The target is a gamma-glutamylcyclotransferase family protein from Oceanospirillales.

Target sequence: MEQLVFVYGSLRQGAHCHERMAGAHFLGFEQTPPIYAFYSLGLYPAAVEGGNQRLLGEIYRVNPLQLELLDQFERYPDLYQRSRIPSRYGHSWIYTMPRPPADGRLLGHGDWLLEI

Starting binder sequence: MKKLSLEEYEEVFKKLEKNHPKAYKFFKEAMKSSTEEEIKEVLRNFGLTDEERLKSLTDKEVIHAIKLILRKYRKRNQ

In silico complex, binder last:
């Protein structure tokens, strides 16, 4: 069973972990509803629900193995959680942190590529 | 703006060398043509990354991250 994943950070095209998406089917670019606070942790970002920022990102269709590998990469459920967002392609998973990260720098925008 | 102590910078060097010796070698070579502030920017970004995340990356990914940090810093300061 294939599902959709929205990636907004180090897995995006141009970011240092993008090759991990090589087996997944890229569907297009998308943005989230304006419900996040967006933080930098240096090499990667974290979205936390409770703000008013839209995030820019990419939608991929993944199979169950690919989703499991992404869960491991994100250390779900220990570090990141997942929730659903609407998209032009259907409902998609998004990885978020449950609370603001202690050492995070709050960003005034929602596009990780501006930080790299 | 968080600044790292000298001890924290040394810990980042040790963490990078331990987990990614090939990327560490790349960074040591890149340092020869980098300013002190460029080197500190790389170390600051890696200092924010916990060791479990750093271990999960490949040498290629770590090298790519170093290149991105240096490129952005240089463009911002031109």
């Amino acid at each position: 069973m294939e599902q959709l994943v929205f990636v907004y950070g180090s897995l995006r095209q141009g970011a240092h972990c993008h090759e991990r998406m090589a087996g997944a089917h890229f569907l297009g670019f998308e943005q989230t509803p304006p419900i996040y606070a967006f933080y930098s942790l240096g090499l990667y970002p974290a979205a936390v629900e409770g703000g008013n920022q839209r995030l820019l990102g990419e939608i991929y269709r993944v199979n169950p193995l690919q989703l499991e590998l992404l869960d491991q990469f994100e250390r779900y459920p220990d570090l990141y959680q997942r929730s659903r967002i609407p998209s032009r392609y259907g409902h998609s998973w998004i990885y978020t942190m449950p609370r603001p990260p202690a050492d995070g720098r709050l960003l005034g925008h929602g596009d990780w590529l501006l930080e790299i | 703006m968080k600044k790292l102590s000298l001890e924290e910078y040394e810990e980042v060097f040790k963490k990078l060398e331990k987990n990614h010796p090939k990327a560490y070698k790349f960074f040591k070579e890149a340092m020869k043509s980098s300013t002190e502030e460029e080197i500190k920017e790389v170390l600051r970004n890696f200092g924010l990354t916990d060791e479990e995340r750093l271990k999960s990356l490949t040498d290629k990914e770590v090298i790519h991250a170093i290149k991105l940090i240096l490129r952005k810093y240089r463009k911002r300061n031109q």

All structures and effects on binding described here were predicted by a computational model, not measured at the bench.

## Step 1: positions 45 and 48

The binder received two edits, N to V at position 45 and L to N at position 48. Together they were predicted to improve binding, and the variant became the parent.

N45 had rested against target G42, whereas V45 reached both G42 and L43. L48 had touched target L41 and G42, contacts that N48 gave up. Elsewhere, binder M1 met target G42 and binder K60 settled against target E19. A nonpolar valine plausibly suits the surface around L43, although neither edit was tested alone.

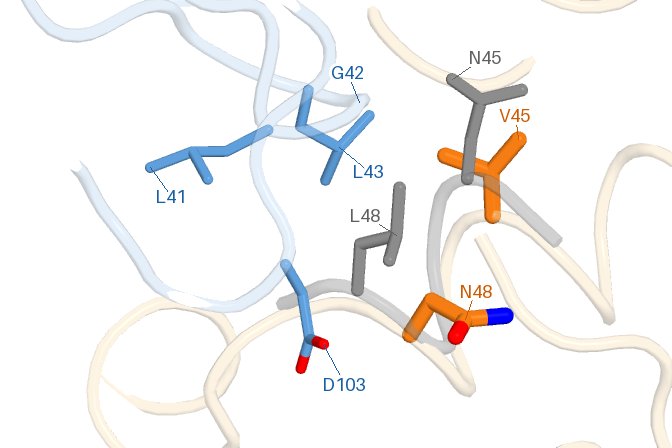
The edits at binder positions 45 and 48 near target L41, G42 and L43, with old side chains in gray, new ones in orange and target residues in blue. Throughout, dashed lines are the polar contacts of just the one model drawn; the text follows the consensus of the predictions, so the two can differ.

## Step 2: position 9

Changing Y to F at position 9 left the score essentially level, and the parent was kept. Neither residue, in the binder's first helix, made a lasting contact with the target, so the lost hydroxyl probably had little to do with the interface.

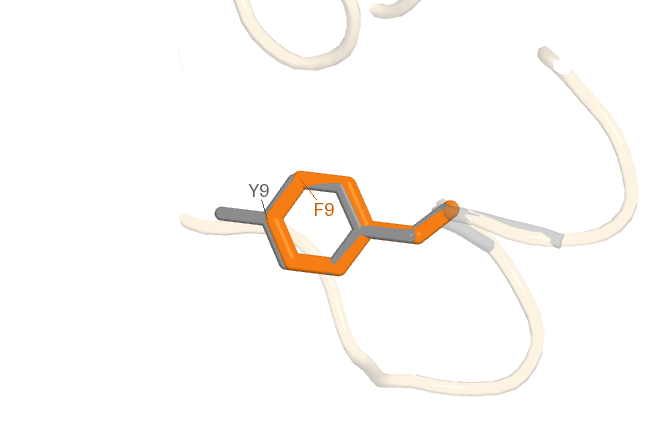
Y to F at binder position 9, with no target residue near enough to draw.

## Step 3: positions 52 and 60

This step paired E to D at position 52 with K to N at position 60. Predicted binding was about the same, so neither edit was kept.

E52 had only grazed target R75, while the shorter D52 formed a salt bridge with it. Meanwhile, N60 lost the packing and salt bridge that K60 had made with target E19. The gain may have offset the loss, or both charge pairs may have mattered little.

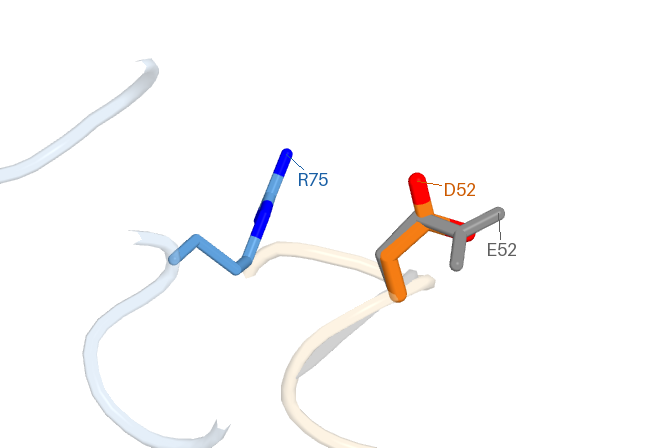
E to D at binder position 52, beside target R75.

## Step 4: positions 1, 53 and 57

The edits were M to R at position 1, R to Y at position 53 and L to Y at position 57. By the score, the variant was far inferior to the parent.

R1 left the methionine's contact with target G42 and lay against target R105, bringing two positive charges together. R53 had leaned on target Y44 and F73; Y53 kept Y44 but traded F73 for R75 and L79. Y57 added target C17 to the leucine's contact with H16. Repulsion or the bulk of the new rings could have outweighed the added contacts.

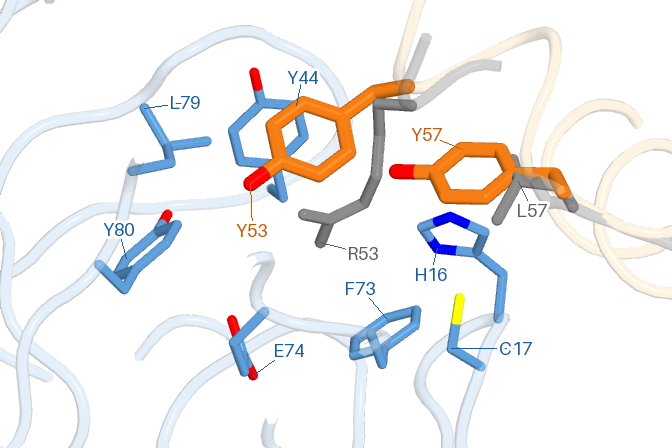
Tyrosine edits at binder positions 53 and 57, among target H16, C17, Y44, F73 and L79.

## Step 5: position 65

A single edit, A to H at position 65, was predicted to impair binding severely.

A65, in the binder's fifth helix, had sat against target H16. The histidine kept that contact, added a hydrogen bond to H16 and reached target L43. However, binder M1, K60 and L68 lost their packing with target G42, E19 and A15, respectively. This suggests that the ring shifted a helix which the small alanine had allowed to sit close.

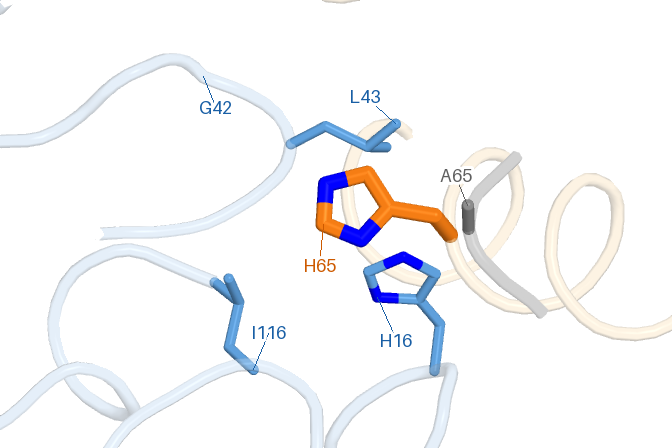
A to H at binder position 65, near target H16 and L43.

## Step 6: positions 2, 50 and 72

Here K became R at position 2, D became R at position 50, and K became I at position 72. The result was greatly inferior by the score.

The binder adopted a different pose. D50 had formed a salt bridge with target R75, but R50 made a backbone hydrogen bond with target Q13. K72 had held target E115 through a salt bridge and a hydrogen bond and had touched I116; I72 lay against target L56 and G110 instead. Position 2 made no lasting contact in either design. Losing two charge pairs at once may have unseated the original pose.

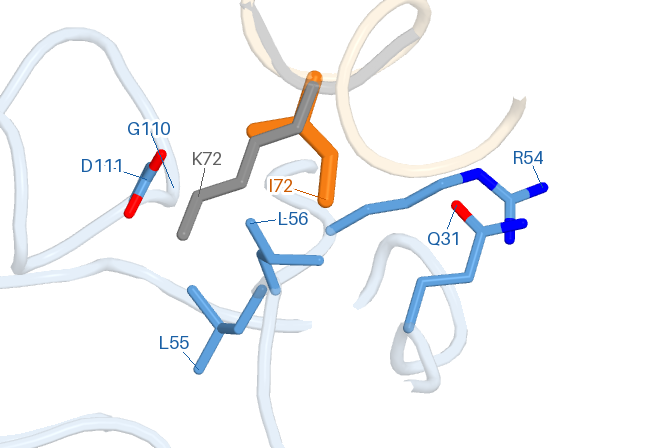
K to I at binder position 72, near target L56 and G110, with the old binder laid onto the new pose.

## Step 7: positions 50 and 65

D to N at position 50 was combined with A to F at position 65, and the model predicted a large impairment of binding.

The uncharged N50 lost the salt bridge to target R75. F65 touched target L43 as well as H16, while binder V45 lost L43, and M1 and K60 again lost their packing. The resemblance to step 5 points to crowding at position 65, though the missing charge may also have contributed.

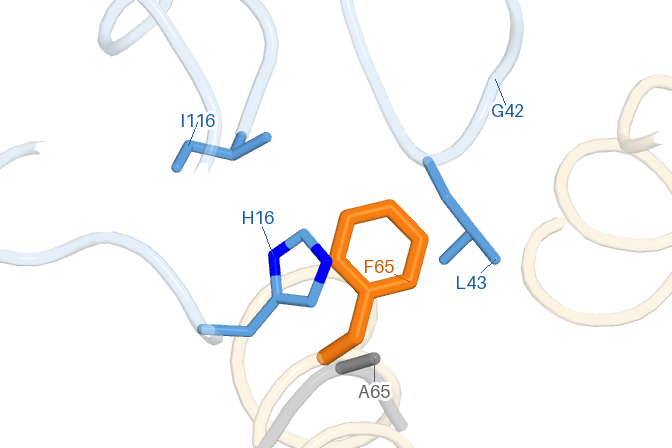
A to F at binder position 65, near target H16 and L43.

## Step 8: positions 52, 53 and 69

The variant carried E to D at position 52, R to A at position 53 and I to E at position 69. It was inferior to the parent by the score.

This time D52 only brushed target R75, so its salt bridge in step 3 was not dependable. A53 kept target Y44 but no longer reached F73. I69 had rested on target L43, a contact that the charged E69 lost. Binder T49 gained a hydrogen bond to the L43 backbone, but K72 lost its salt bridge with target E115. Reduced cover of nonpolar target residues is one likely cost.

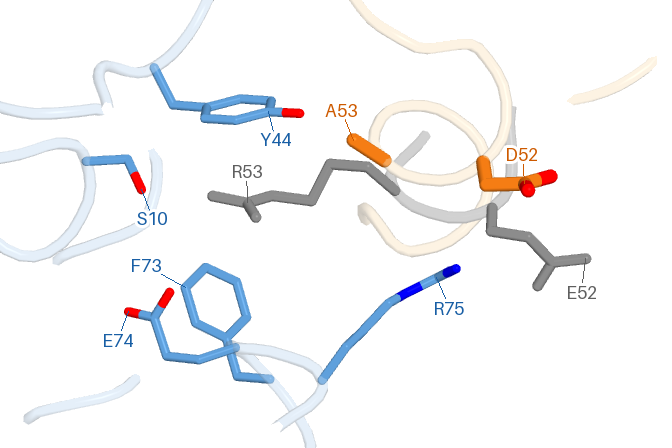
R to A at binder position 53 and E to D at position 52, near target Y44, F73 and R75.

## Step 9: positions 53 and 68

With R to I at position 53 and L to Y at position 68, the design was predicted to impair binding heavily relative to the parent.

The model could not place this binder reliably, leaving no new contacts to interpret. In the parent, R53 had touched target Y44 and F73, and L68 had fitted against target A15 and I116. A shorter, branched residue at the first site or a larger ring at the second could have spoiled the fit.

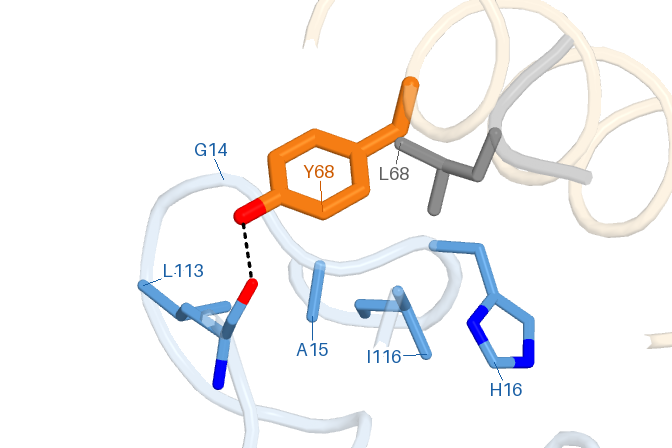
L to Y at binder position 68, near target A15, H16 and I116.

## Step 10: positions 46, 56 and 61

The edits were F to Y at position 46, S to R at position 56 and E to V at position 61. The score put this variant far below the parent.

Its placement on the target was too uncertain to read. Previously, F46 had touched target L43, S56 had made a backbone hydrogen bond with target R20, and E61 had lain against target H16 and C17 while pairing with R20. Removing an acid and adding an arginine near the positive R20 was plausibly unfavorable.

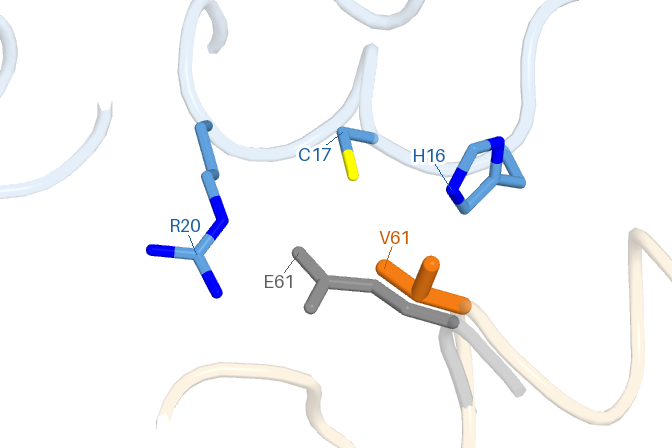
E to V at binder position 61, near target H16, C17 and R20, with the variant laid onto the earlier design's pose.

## Step 11: positions 49, 50 and 69

T to A at position 49, D to S at position 50 and I to L at position 69 were made together. They were predicted to impair binding greatly.

A49 still touched target L43, as the threonine had. However, S50 lost the salt bridge to target R75, L69 lost the isoleucine's contact with L43, and binder K72 lost its salt bridge to target E115. Several modest losses may have added up.

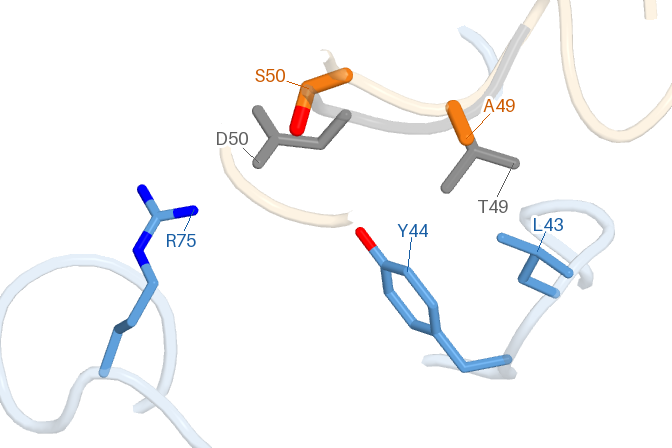
T to A at binder position 49 and D to S at position 50, near target L43, Y44 and R75.

## Step 12: position 52

Replacing E with M at position 52 made no clear difference to predicted binding, and the parent stayed. The methionine lay against target R75, which the glutamate had only skimmed. Neither this extra packing nor the acidic charge appeared to matter much.

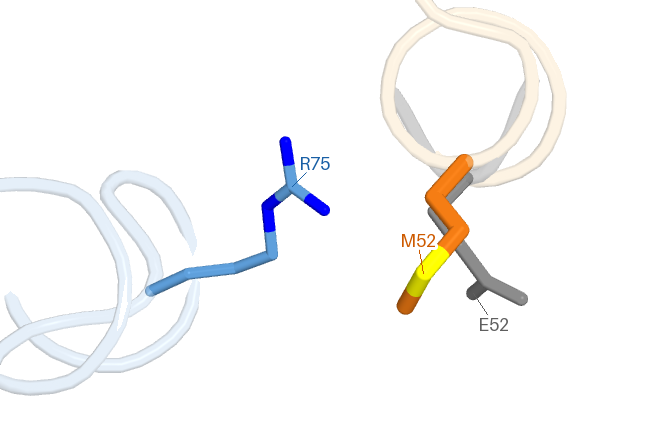
E to M at binder position 52, beside target R75.

## Step 13: positions 61 and 64

This step changed E to Q at position 61 and H to W at position 64. The variant proved far inferior by the score.

No trustworthy pose emerged. Both original residues had rested on target H16, and E61 had also paired with target R20. Glutamine cannot form that salt bridge, and tryptophan may have been too bulky beside H16, but the two explanations could not be separated.

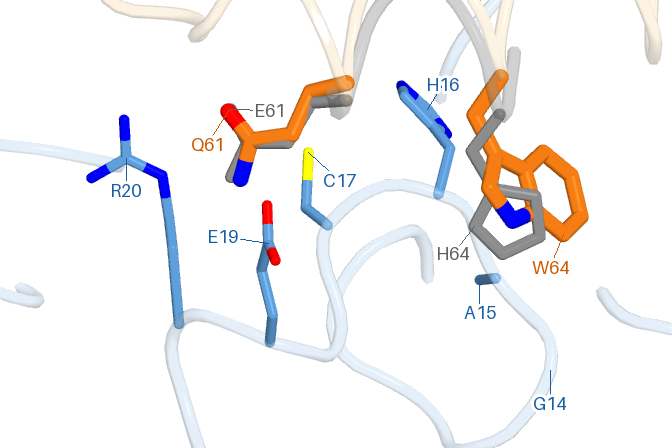
E to Q at binder position 61 and H to W at position 64, near target H16, C17 and R20.

## Step 14: position 54

The lone edit L to V at position 54 was predicted to improve binding, and this variant became the new parent.

Both residues, in the binder's fourth helix, made only glancing contact with target L43. The gains appeared nearby, where binder T49 formed a hydrogen bond to the backbone of target L43 and binder R53 formed one to the backbone of target F73. The smaller valine may have let its neighbors settle more closely.

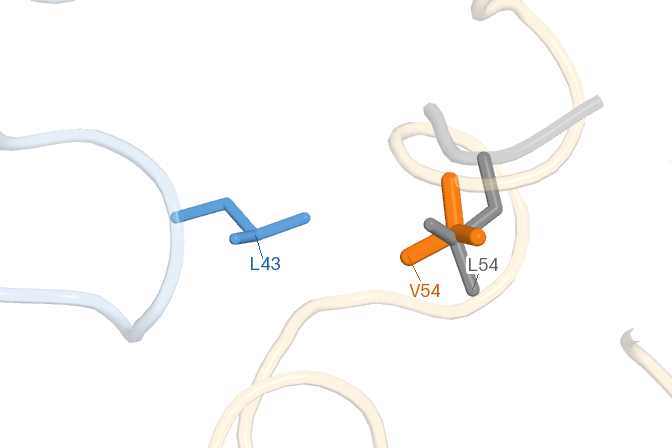
L to V at binder position 54, near target L43.

## Step 15: position 72

After K was changed to N at position 72, the design was about even with the parent by the score, and the edit was not kept.

K72 had hydrogen bonded to the backbone of target E115 and lain against E115 and I116. N72 bonded to the backbones of both L114 and E115 and still touched I116, while binder R53 lost its packing with target F73. A neutral hydrogen bond donor seemed able to stand in for lysine.

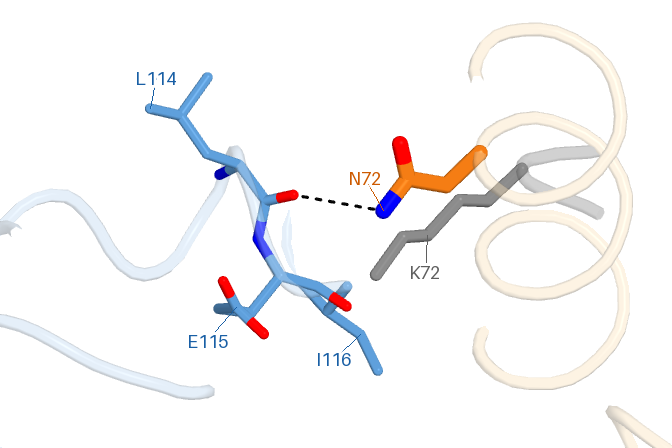
K to N at binder position 72, near target L114, E115 and I116.

## Step 16: position 46

F to P at position 46 was predicted to impair binding sharply.

Proline still touched target L43, and binder D50 and E52 even gained contacts. But binder R53 lost its hydrogen bond to target F73, and binder L57 lost target H16. Proline lacks a backbone amide hydrogen and is much smaller than phenylalanine, so it may have distorted the third helix or left a gap.

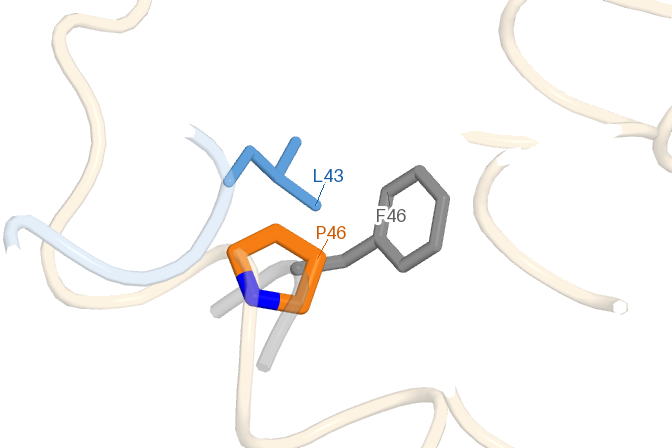
F to P at binder position 46, beside target L43.

## Step 17: positions 6, 64 and 75

The binder took L to K at position 6, H to K at position 64 and K to R at position 75. Superior by the score, this variant replaced the parent.

K64 lay against target H16, as the histidine had. Binder positions 6 and 75 made no lasting target contact before or after, and binder R53 lost its packing with target F73. The contacts did not explain the gain, and no single edit could be credited.

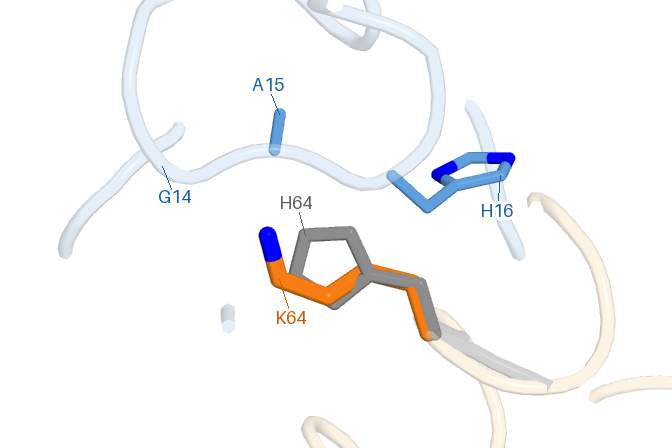
H to K at binder position 64, near target G14, A15 and H16.

## Step 18: positions 49, 53 and 60

The edits were T to K at position 49, R to I at position 53 and K to H at position 60. By the score, the combination was far inferior to the parent.

K49 touched target L41 in addition to L43 and Y44, and its hydrogen bond moved from the backbone of L43 to that of L41. I53 kept target Y44 but lost the arginine's salt bridge with target E74. H60 made a hydrogen bond to target E19 in place of a salt bridge, and binder L57 lost target H16. The lost charge pairs may have outweighed the added packing.

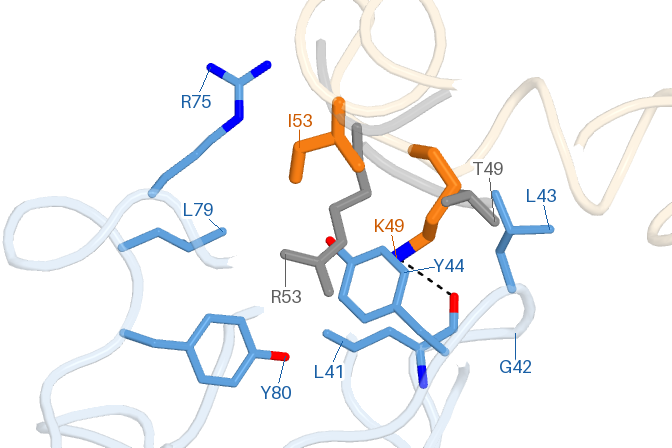
T to K at binder position 49 and R to I at position 53, near target L41, L43 and Y44.

## What the predictions favor

The best design came from step 17. It carried K6, V45, N48, V54, K64 and R75, was far superior to the start by the score, and had a confidently predicted interface.

Final binder sequence: MKKLSKEEYEEVFKKLEKNHPKAYKFFKEAMKSSTEEEIKEVLRVFGNTDEERVKSLTDKEVIKAIKLILRKYRRRNQ

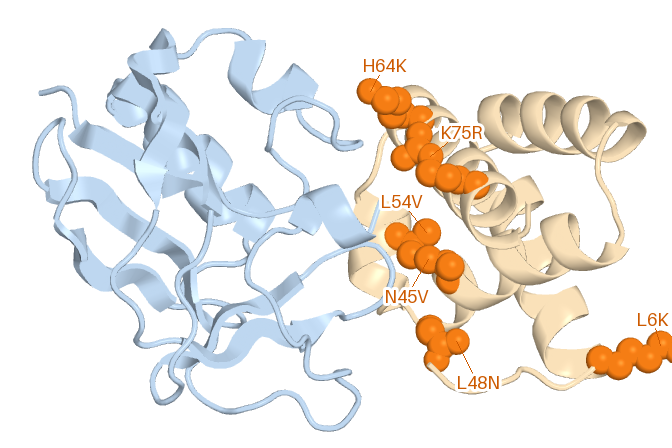
The final complex, with the target in pale blue, the binder in pale orange and side chains that differ from the start as orange spheres.

Around target G42, L43 and Y44, the predictions favored nonpolar cover from binder V45 and F46, with T49 bonding to the L43 backbone and a compact valine at position 54. Target H16 was surrounded by binder L57, E61, K64, A65 and L68. Position 65 appeared to need a small side chain, whereas position 64 accepted histidine or lysine.

Charge pairs completed the modelled interface: binder R53 with target E74, E61 with R20, K60 with E19, and K72 with E115. Every variant that replaced R53, E61 or D50 was inferior, although each carried other edits and D50 had no lasting contact in the final model. Positions 52 and 60 seemed more tolerant, and position 72 accepted asparagine as a hydrogen bond donor.

The predictions argued against rings at position 65 and proline at position 46, and less firmly against new positive charges near target R20 or R105. They favored preserving the close fit around target H16 and L43 over adding contacts with larger side chains.